Mutating a nanobody against an Actinomycetes transcriptional regulator

Target, the transcriptional regulator (possibly a single domain): MAETTTVPAPVADRLLDGLASSIGERGYRDTTVADVVRHARTSKRTFYQQFAGKDECLIELLRRNNADLIAAIAAAVDPDADWQAQIRQAVDAYIEHIDSRAAITLCWIREAPALGAVARPLHRQVMAELTELLVTLTGSAGFRRAGLAPVTPPLALILLGGLRELTALFVEDGRDVQGLAEPAVTAATALVGAR

Starting nanobody: DVQLVESGGGLVQPGGSLRLSCAASGDISSIFLIGWYRQAPGKQRELVATILRSGSIYYADSVKGRFTISRDNAKNTVYLQMNSLRPEDTAVYYCNAFVILGPASYIRYWGQGTLVTVSS

Computed backbone of the complex, before any changes:
């Protein structure tokens, strides 16, 4: 019995929500454990029962956020649709995901790298999962009908990297993330279709 | 192939609890994510909760804080603990596995569904 992929206690989710609220209010760097527990309507004692510190809490919040994204994309893409429609489905799912999560998404892109070794395992896990998802989804019937091979892992990484940076710039500038749709669909269509 | 068998549905009063089970068998090492969808009469099927192969967990906003998904690797079973049930949770609940067959290929497996009715 080495694994305790245990049911997260409802209080753990409340603490993650509390951290998310504080990030939205004052940013991650200025968030304290006191701020987290204030938003979560609980105590520091309860916090330390769940997490060693705010960095570990952030890692779990970001893990949840990225799992939400992966699940949303997987659910939104119809493998029998034409390949261009599948790209739009995936992009629309991404934009819907970040529309209510802009501060957390920016934190993932800009703050998590500063955590160094603490965040490195999560980053590797998430990038591997997103890459595997994109390679897999572009092997569907809709892509095969068009004579398109699945994207390669390097191409998937280029697409993810470009979208990541564009997203960060939109959120930093206070721009409506719906504006990501056209450039994202255009870029993905051009890169996937040029093969 | 992967086979998914759900159990645990039933009739419960508002505020009550149920635990759903999804036993997975077959080539389960290829499961990328597994979880629960639900479909109420006349509604579109919606994703409820899922666990990725990595252990990362997703919940729909409508159930967050009330539902808990978990996995018992020894039994290859995924559970959905549903607390504080509301009439709007009434639906057929389906287990679903997203299975990667190779770099160019995937399939979704569905269980047959288990009915949850929340009514006084």
């Amino acid at each position: 019995m080495a694994e305790t992929t245990t049911v997260p206690a409802p209080v753990a989710d409340r603490l993650l929500d509390g951290l998310a609220s504080s990030i939205g209010e004052r940013g991650y760097r200025d968030t304290t454990v006191a701020d987290v527990v204030r938003h979560a309507r609980t105590s520091k004692r309860t916090f330390y029962q769940q997490f060693a510190g705010k960095d570990e809490c952030l890692i779990e919040l970001l893990r949840r956020n990225n799992a939400d994204l992966i699940a949303a994309i997987a659910a939104a893409v119809d493998p029998d649709a034409d390949w261009q429609a599948q790209i739009r489905q995936a992009v629309d799912a991404y934009i819907e995901h970040i529309d209510s999560r802009a501060a957390i998404t920016l934190c993932w892109i800009r703050e998590a790298p500063a955590l160094g070794a603490v965040a490195r395992p999560l980053h590797r896990q998430v990038m591997a999962e997103l890459t595997e998802l994109l390679v897999t989804l572009t092997g569907s019937a809709g892509f095969r009908r068009a004579g398109l091979a699945p994207v390669t892992p390097p191409l998937a990484l280029i697409l993810l990297g470009g979208l990541r940076e564009l997203t960060a710039l939109f959120v930093e500038d206070g721009r409506d993330v719906q504006g990501l749709a056209e450039p994202a669909v255009t870029a993905a269509t051009a890169l996937v279709g040029a093969r | 192939d992967v086979q998914l068998v759900e159990s645990g549905g039933g009739l419960v009063q508002p505020g009550g609890s149920l635990r759903l089970s999804c036993a997975a068998s077959g080539d389960i090492s290829s499961i990328f994510l597994i979880g629960w969808y639900r479909q109420a009469p006349g509604k579109q099927r919606e994703l409820v909760a899922t666990i990725l192969r990595s252990g990362s967990i997703y919940y729909a906003d409508s159930v967050k804080g009330r539902f808990t998904i978990s996995r018992d690797n020894a039994k290859n079973t995924v559970y959905l603990q549903m607390n504080s049930l509301r009439p709007e949770d009434t639906a057929v609940y389906y287990c679903n596995a997203f299975v990667i067959l190779g770099p160019a290929s995937y399939i979704r497996y569905w269980g047959q569904g288990t009915l949850v009715t929340v009514s006084s």

The site was mostly helical, centered on target residues R63 to P79 and Q125 to R144, with a nonpolar patch around I70, A71, A74 and L133 beside the acidic E129 and E132. All three of the binder's CDR loops and some of its framework touched the target. Numbering runs sequentially along each chain and follows no antibody scheme. Every structure and binding outcome here came from computation, not experiment.

The first variant carried S56D in CDR2, where the binder's serine had hydrogen bonded to target Q125. In this binder, the mutation greatly boosted predicted binding. The aspartate kept that bond and also lay against target R63. A negative charge beside the arginine probably outweighed its closeness to target E129. This variant became the parent sequence, the best design so far and the base for further mutations.

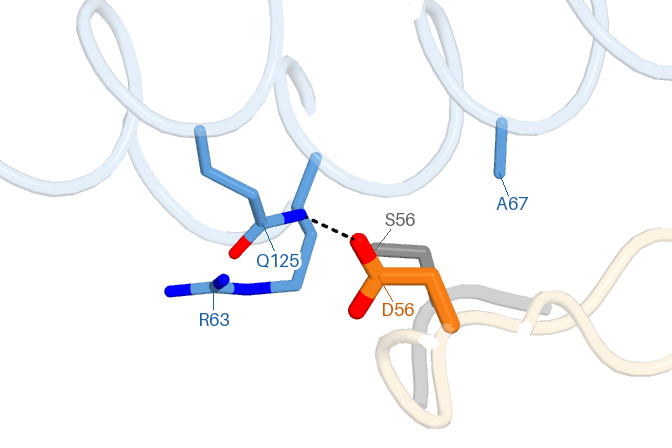
S56D near target R63, A67 and Q125, with the old side chain gray, the new one orange and target residues blue. The close-ups each come from a single predicted structure, whose polar contacts are dashed; some don't hold up in repeat predictions, and the text doesn't count them.

D56Y replaced that aspartate, which touched target R63 and Q125, with tyrosine. Predicted affinity went down sharply. The variant could not be placed reliably on the target, so lost charge and added bulk were only plausible explanations.

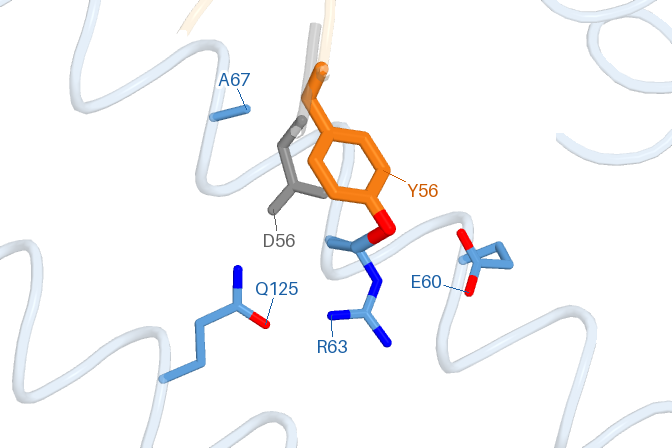
D56Y with target E60, R63, A67 and Q125.

L52G removed a CDR2 side chain that rested on target A67 and I70. All told, the variant was predicted to bind far more weakly. No dependable binding geometry emerged. Glycine probably left a gap over the nonpolar patch and loosened the loop.

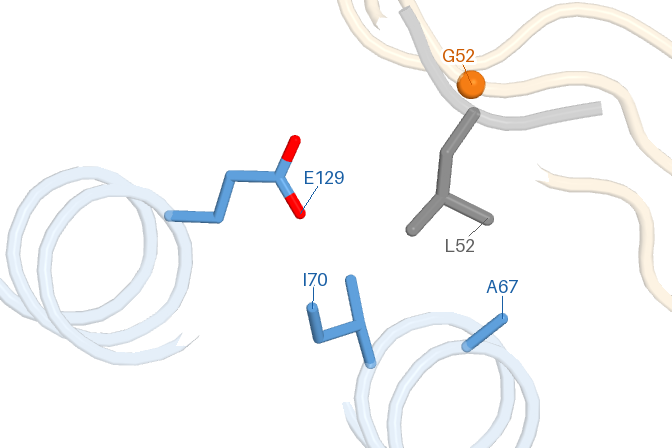
L52G with target A67, I70 and E129.

L52F put an aromatic ring in place of the same leucine, over target A67 and I70. Modelled affinity was much lower than that of the parent sequence, and the binder's placement was again uncertain. Together with the glycine result, this suggested a space suited to leucine's size and shape.

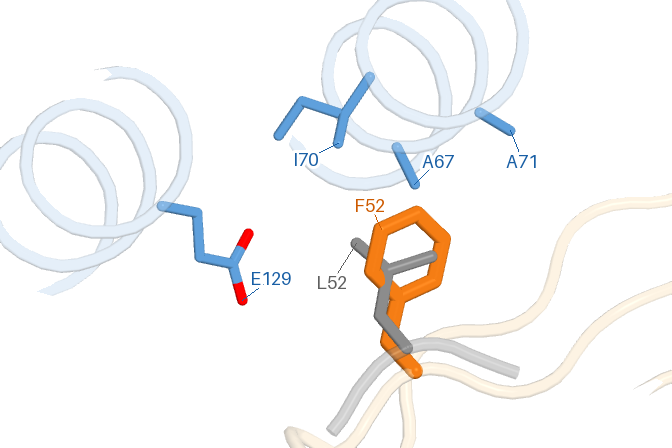
L52F with target A67, I70, A71 and E129.

F32Y added a hydroxyl to the CDR1 ring that contacted target I70 and E132. In the parent sequence, the mutation was computed to be highly unfavorable to binding. There was no trustworthy complex to inspect, but burying a hydroxyl without a partner could have been costly.

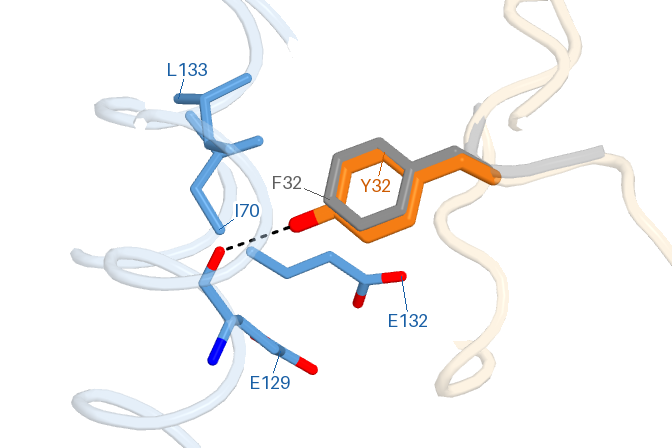
F32Y with target I70, E129, E132 and L133.

T50W enlarged a CDR2 residue that only grazed target A71. The complex was predicted to be far looser than with the parent sequence. Its geometry was unresolved; perhaps the gap beside the target helix was too narrow for tryptophan.

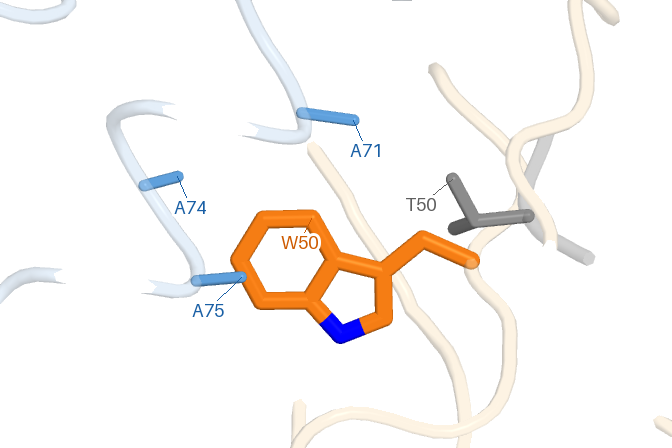
T50W with target A71, A74 and A75.

R108Q replaced a CDR3 arginine that hydrogen bonded to the backbone of target A74. This mutation improved predicted binding and joined S56D in the parent sequence. Glutamine lost the bond and only brushed target A74 and V77, so the contacts did not explain the gain. The bulky end of arginine may have fitted awkwardly.

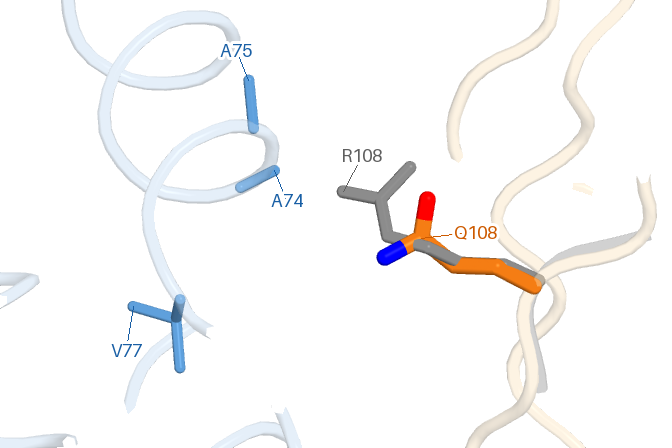
R108Q with target A74, A75 and V77.

S105G changed a CDR3 serine that had no lasting contact with the target. Predicted affinity went up, and the mutation was carried forward. Glycine lightly touched target T136, G139, S140 and R144, while binder A104 gained a backbone hydrogen bond to R144. Glycine's flexibility probably let the loop settle closer.

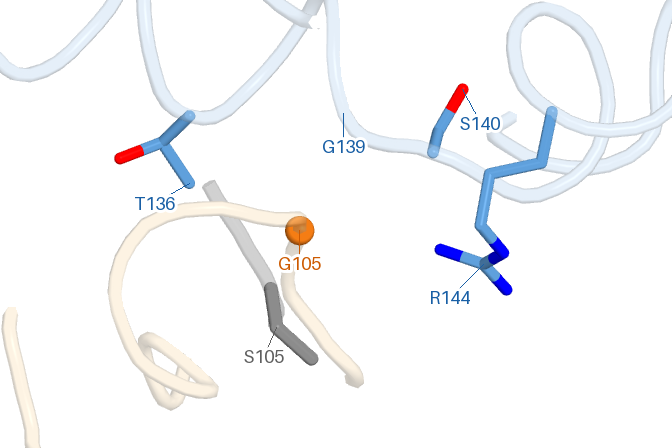
S105G with target T136, G139, S140 and R144.

D56S restored the original serine where aspartate touched target R63 and Q125. Overall, this variant was expected to bind much more weakly, and D56 stayed. Serine still bonded to Q125, and binder S54 gained contacts there, but position 56 no longer reached R63. That pointed to the arginine as the likely source of aspartate's advantage.

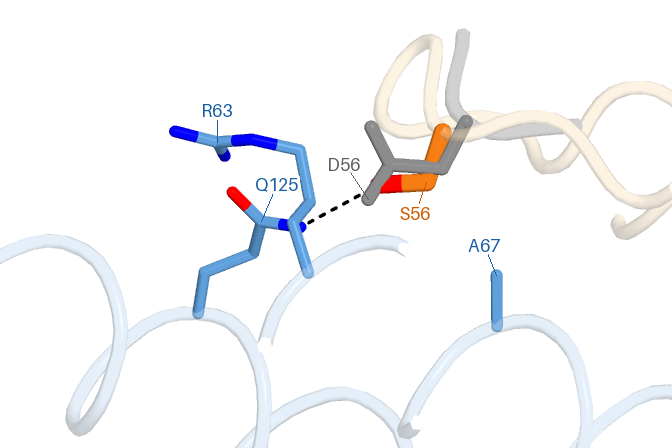
D56S with target R63, A67 and Q125.

R53G removed the CDR2 side chain that formed a salt bridge with target E132. Computed affinity was far below that of the parent sequence. No reliable arrangement was found, consistent with the charge pair helping to anchor the binder, although a more flexible loop could also have contributed.

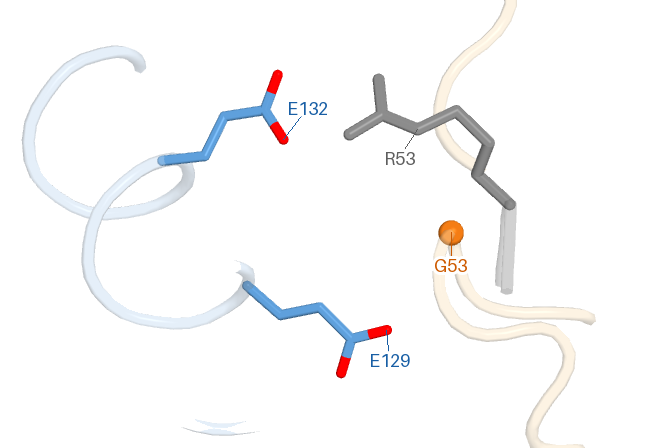
R53G laid onto the earlier design's pose, with target E129 and E132.

A104P altered the CDR3 alanine whose backbone bonded to target R144. The mutation appeared inconsequential for predicted binding and was not kept. Proline leaned against R144 in place of the bond. Binder Y106 lost contact with target P79, T136 and L137, while binder F32, L47 and I107 gained contacts, so the changes may have cancelled.

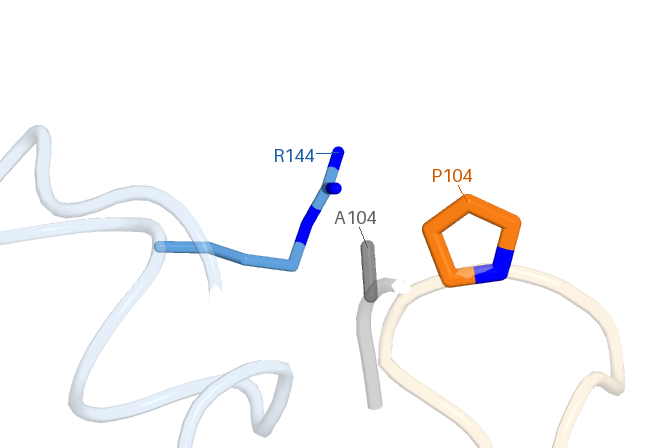
A104P with target R144, the old binder laid onto the new pose.

Y106L replaced a CDR3 tyrosine that lay across target P79, T136, L137 and S140. The modelled complex was much looser than with the parent sequence. Leucine reached only T136, and binder A104 lost its bond to target R144. Spanning this part of the site probably required the broad ring.

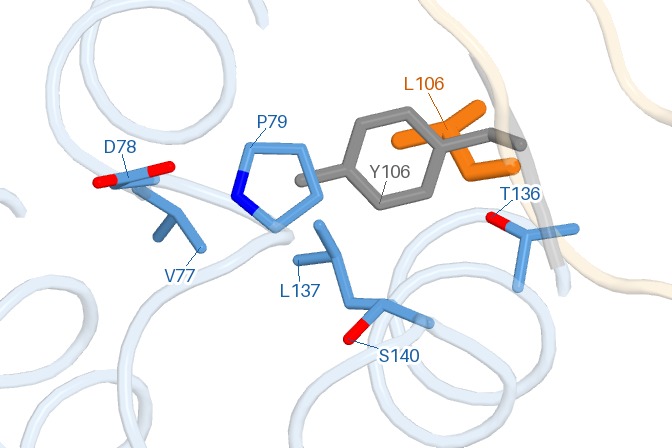
Y106L with target V77, D78, P79, T136, L137 and S140.

Q108K put lysine where the binder's glutamine just skimmed target A74. In this binder, it strengthened predicted binding and entered the parent sequence. Lysine hydrogen bonded to the backbone of target A74, A75 and V77. Binder Y106 gained contact with target V77 and a bond to Q86, though binder F98 lost target T136 and L137. Carbonyls exposed at a helix end suit a positive group. Since arginine had fared worse than glutamine, lysine's compact tip probably mattered as well as its charge.

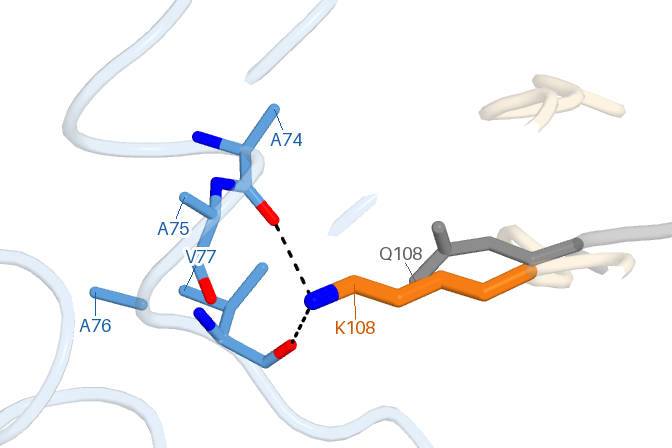
Q108K with target A74, A75, A76 and V77.

F98W enlarged the CDR3 ring seated on target A74, V77 and L133. On balance, the variant was predicted to bind far more weakly. Tryptophan kept A74 and L133 but lost V77, and the bonds from binder A104 and Y106 to target R144 and Q86 disappeared. The larger ring may have displaced the loop.

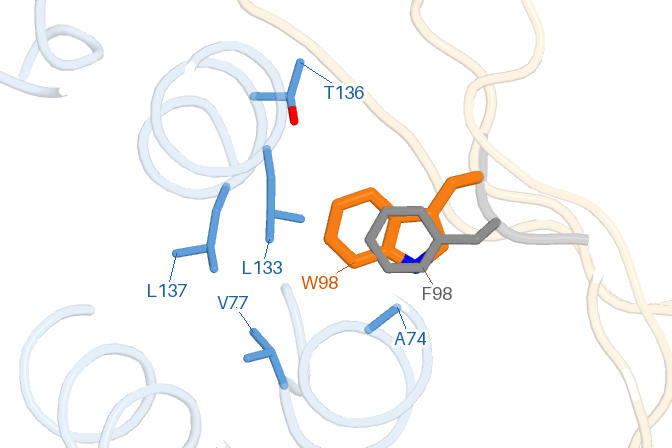
F98W with target A74, V77, L133, T136 and L137.

G102S added a side chain to a CDR3 glycine whose backbone bonded to target T136. Predicted affinity was about the same as for the parent sequence, which was retained. Serine made no persistent contact, and binder A104 exchanged its bond to target R144 for contact with V135 and P150. Binder G105 bonded to the backbone of T136, suggesting that the loop compensated by rearranging.

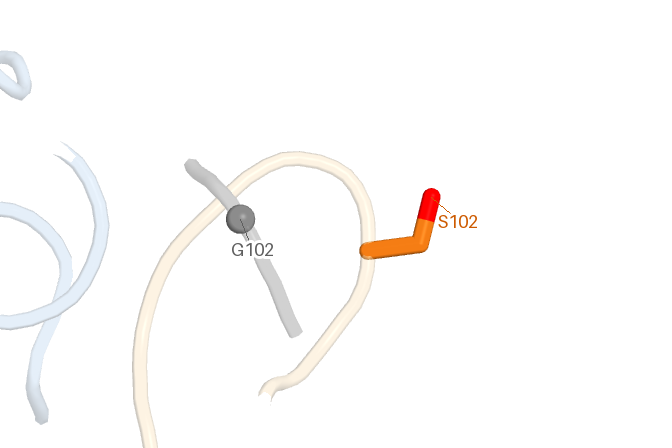
G102S, the old binder laid onto the new pose, with no target residue near enough to draw.

G105S returned serine to a position where the binder's glycine now made a backbone hydrogen bond to target T136. The mutation was strongly unfavorable to predicted binding. Serine only grazed target T136, G139 and R144, and binder A104 lost its bond to R144. As with the forward mutation, the loop seemed to fit best without a side chain here.

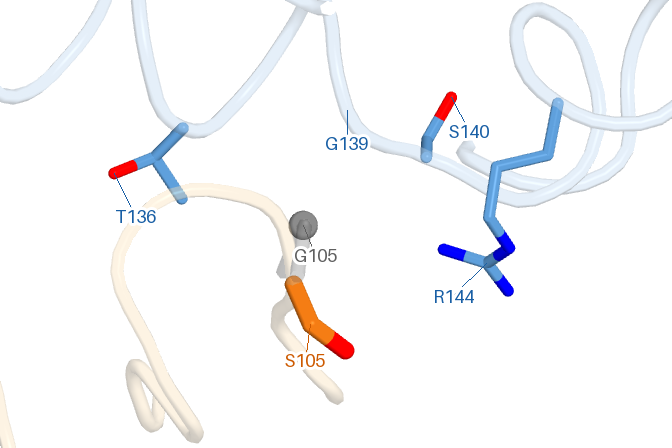
G105S with target T136, G139, S140 and R144.

The best design carried S56D, S105G and R108K, the last reached by way of glutamine. Its interface was modelled with confidence, and its predicted binding was far better than at the start.

Final nanobody: DVQLVESGGGLVQPGGSLRLSCAASGDISSIFLIGWYRQAPGKQRELVATILRSGDIYYADSVKGRFTISRDNAKNTVYLQMNSLRPEDTAVYYCNAFVILGPAGYIKYWGQGTLVTVSS

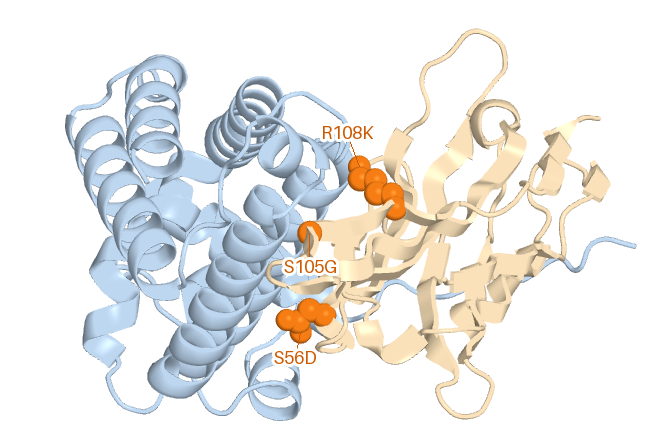
The whole final complex, with the target pale blue, the binder pale orange and side chains that differ from the start as orange spheres.

For this target, the predictions favored closely fitted nonpolar side chains at binder F32, L52 and F98 over target I70, A74 and L133, with the ring of binder Y106 reaching from target P79 to L137. Around that core, they favored aspartate at binder position 56 beside target R63, arginine at 53 opposite target E132, and lysine at 108 against the target backbone at A74, A75 and V77. Glycine was preferred at binder position 105, where the CDR3 backbone approached target T136 and R144, while A104P and G102S were tolerated without benefit. The predictions argued against tryptophan at binder positions 50 and 98, tyrosine at 32 and 56, serine at 56 and 105, shrinking or enlarging L52, and giving up the charge of R53 or the ring of Y106.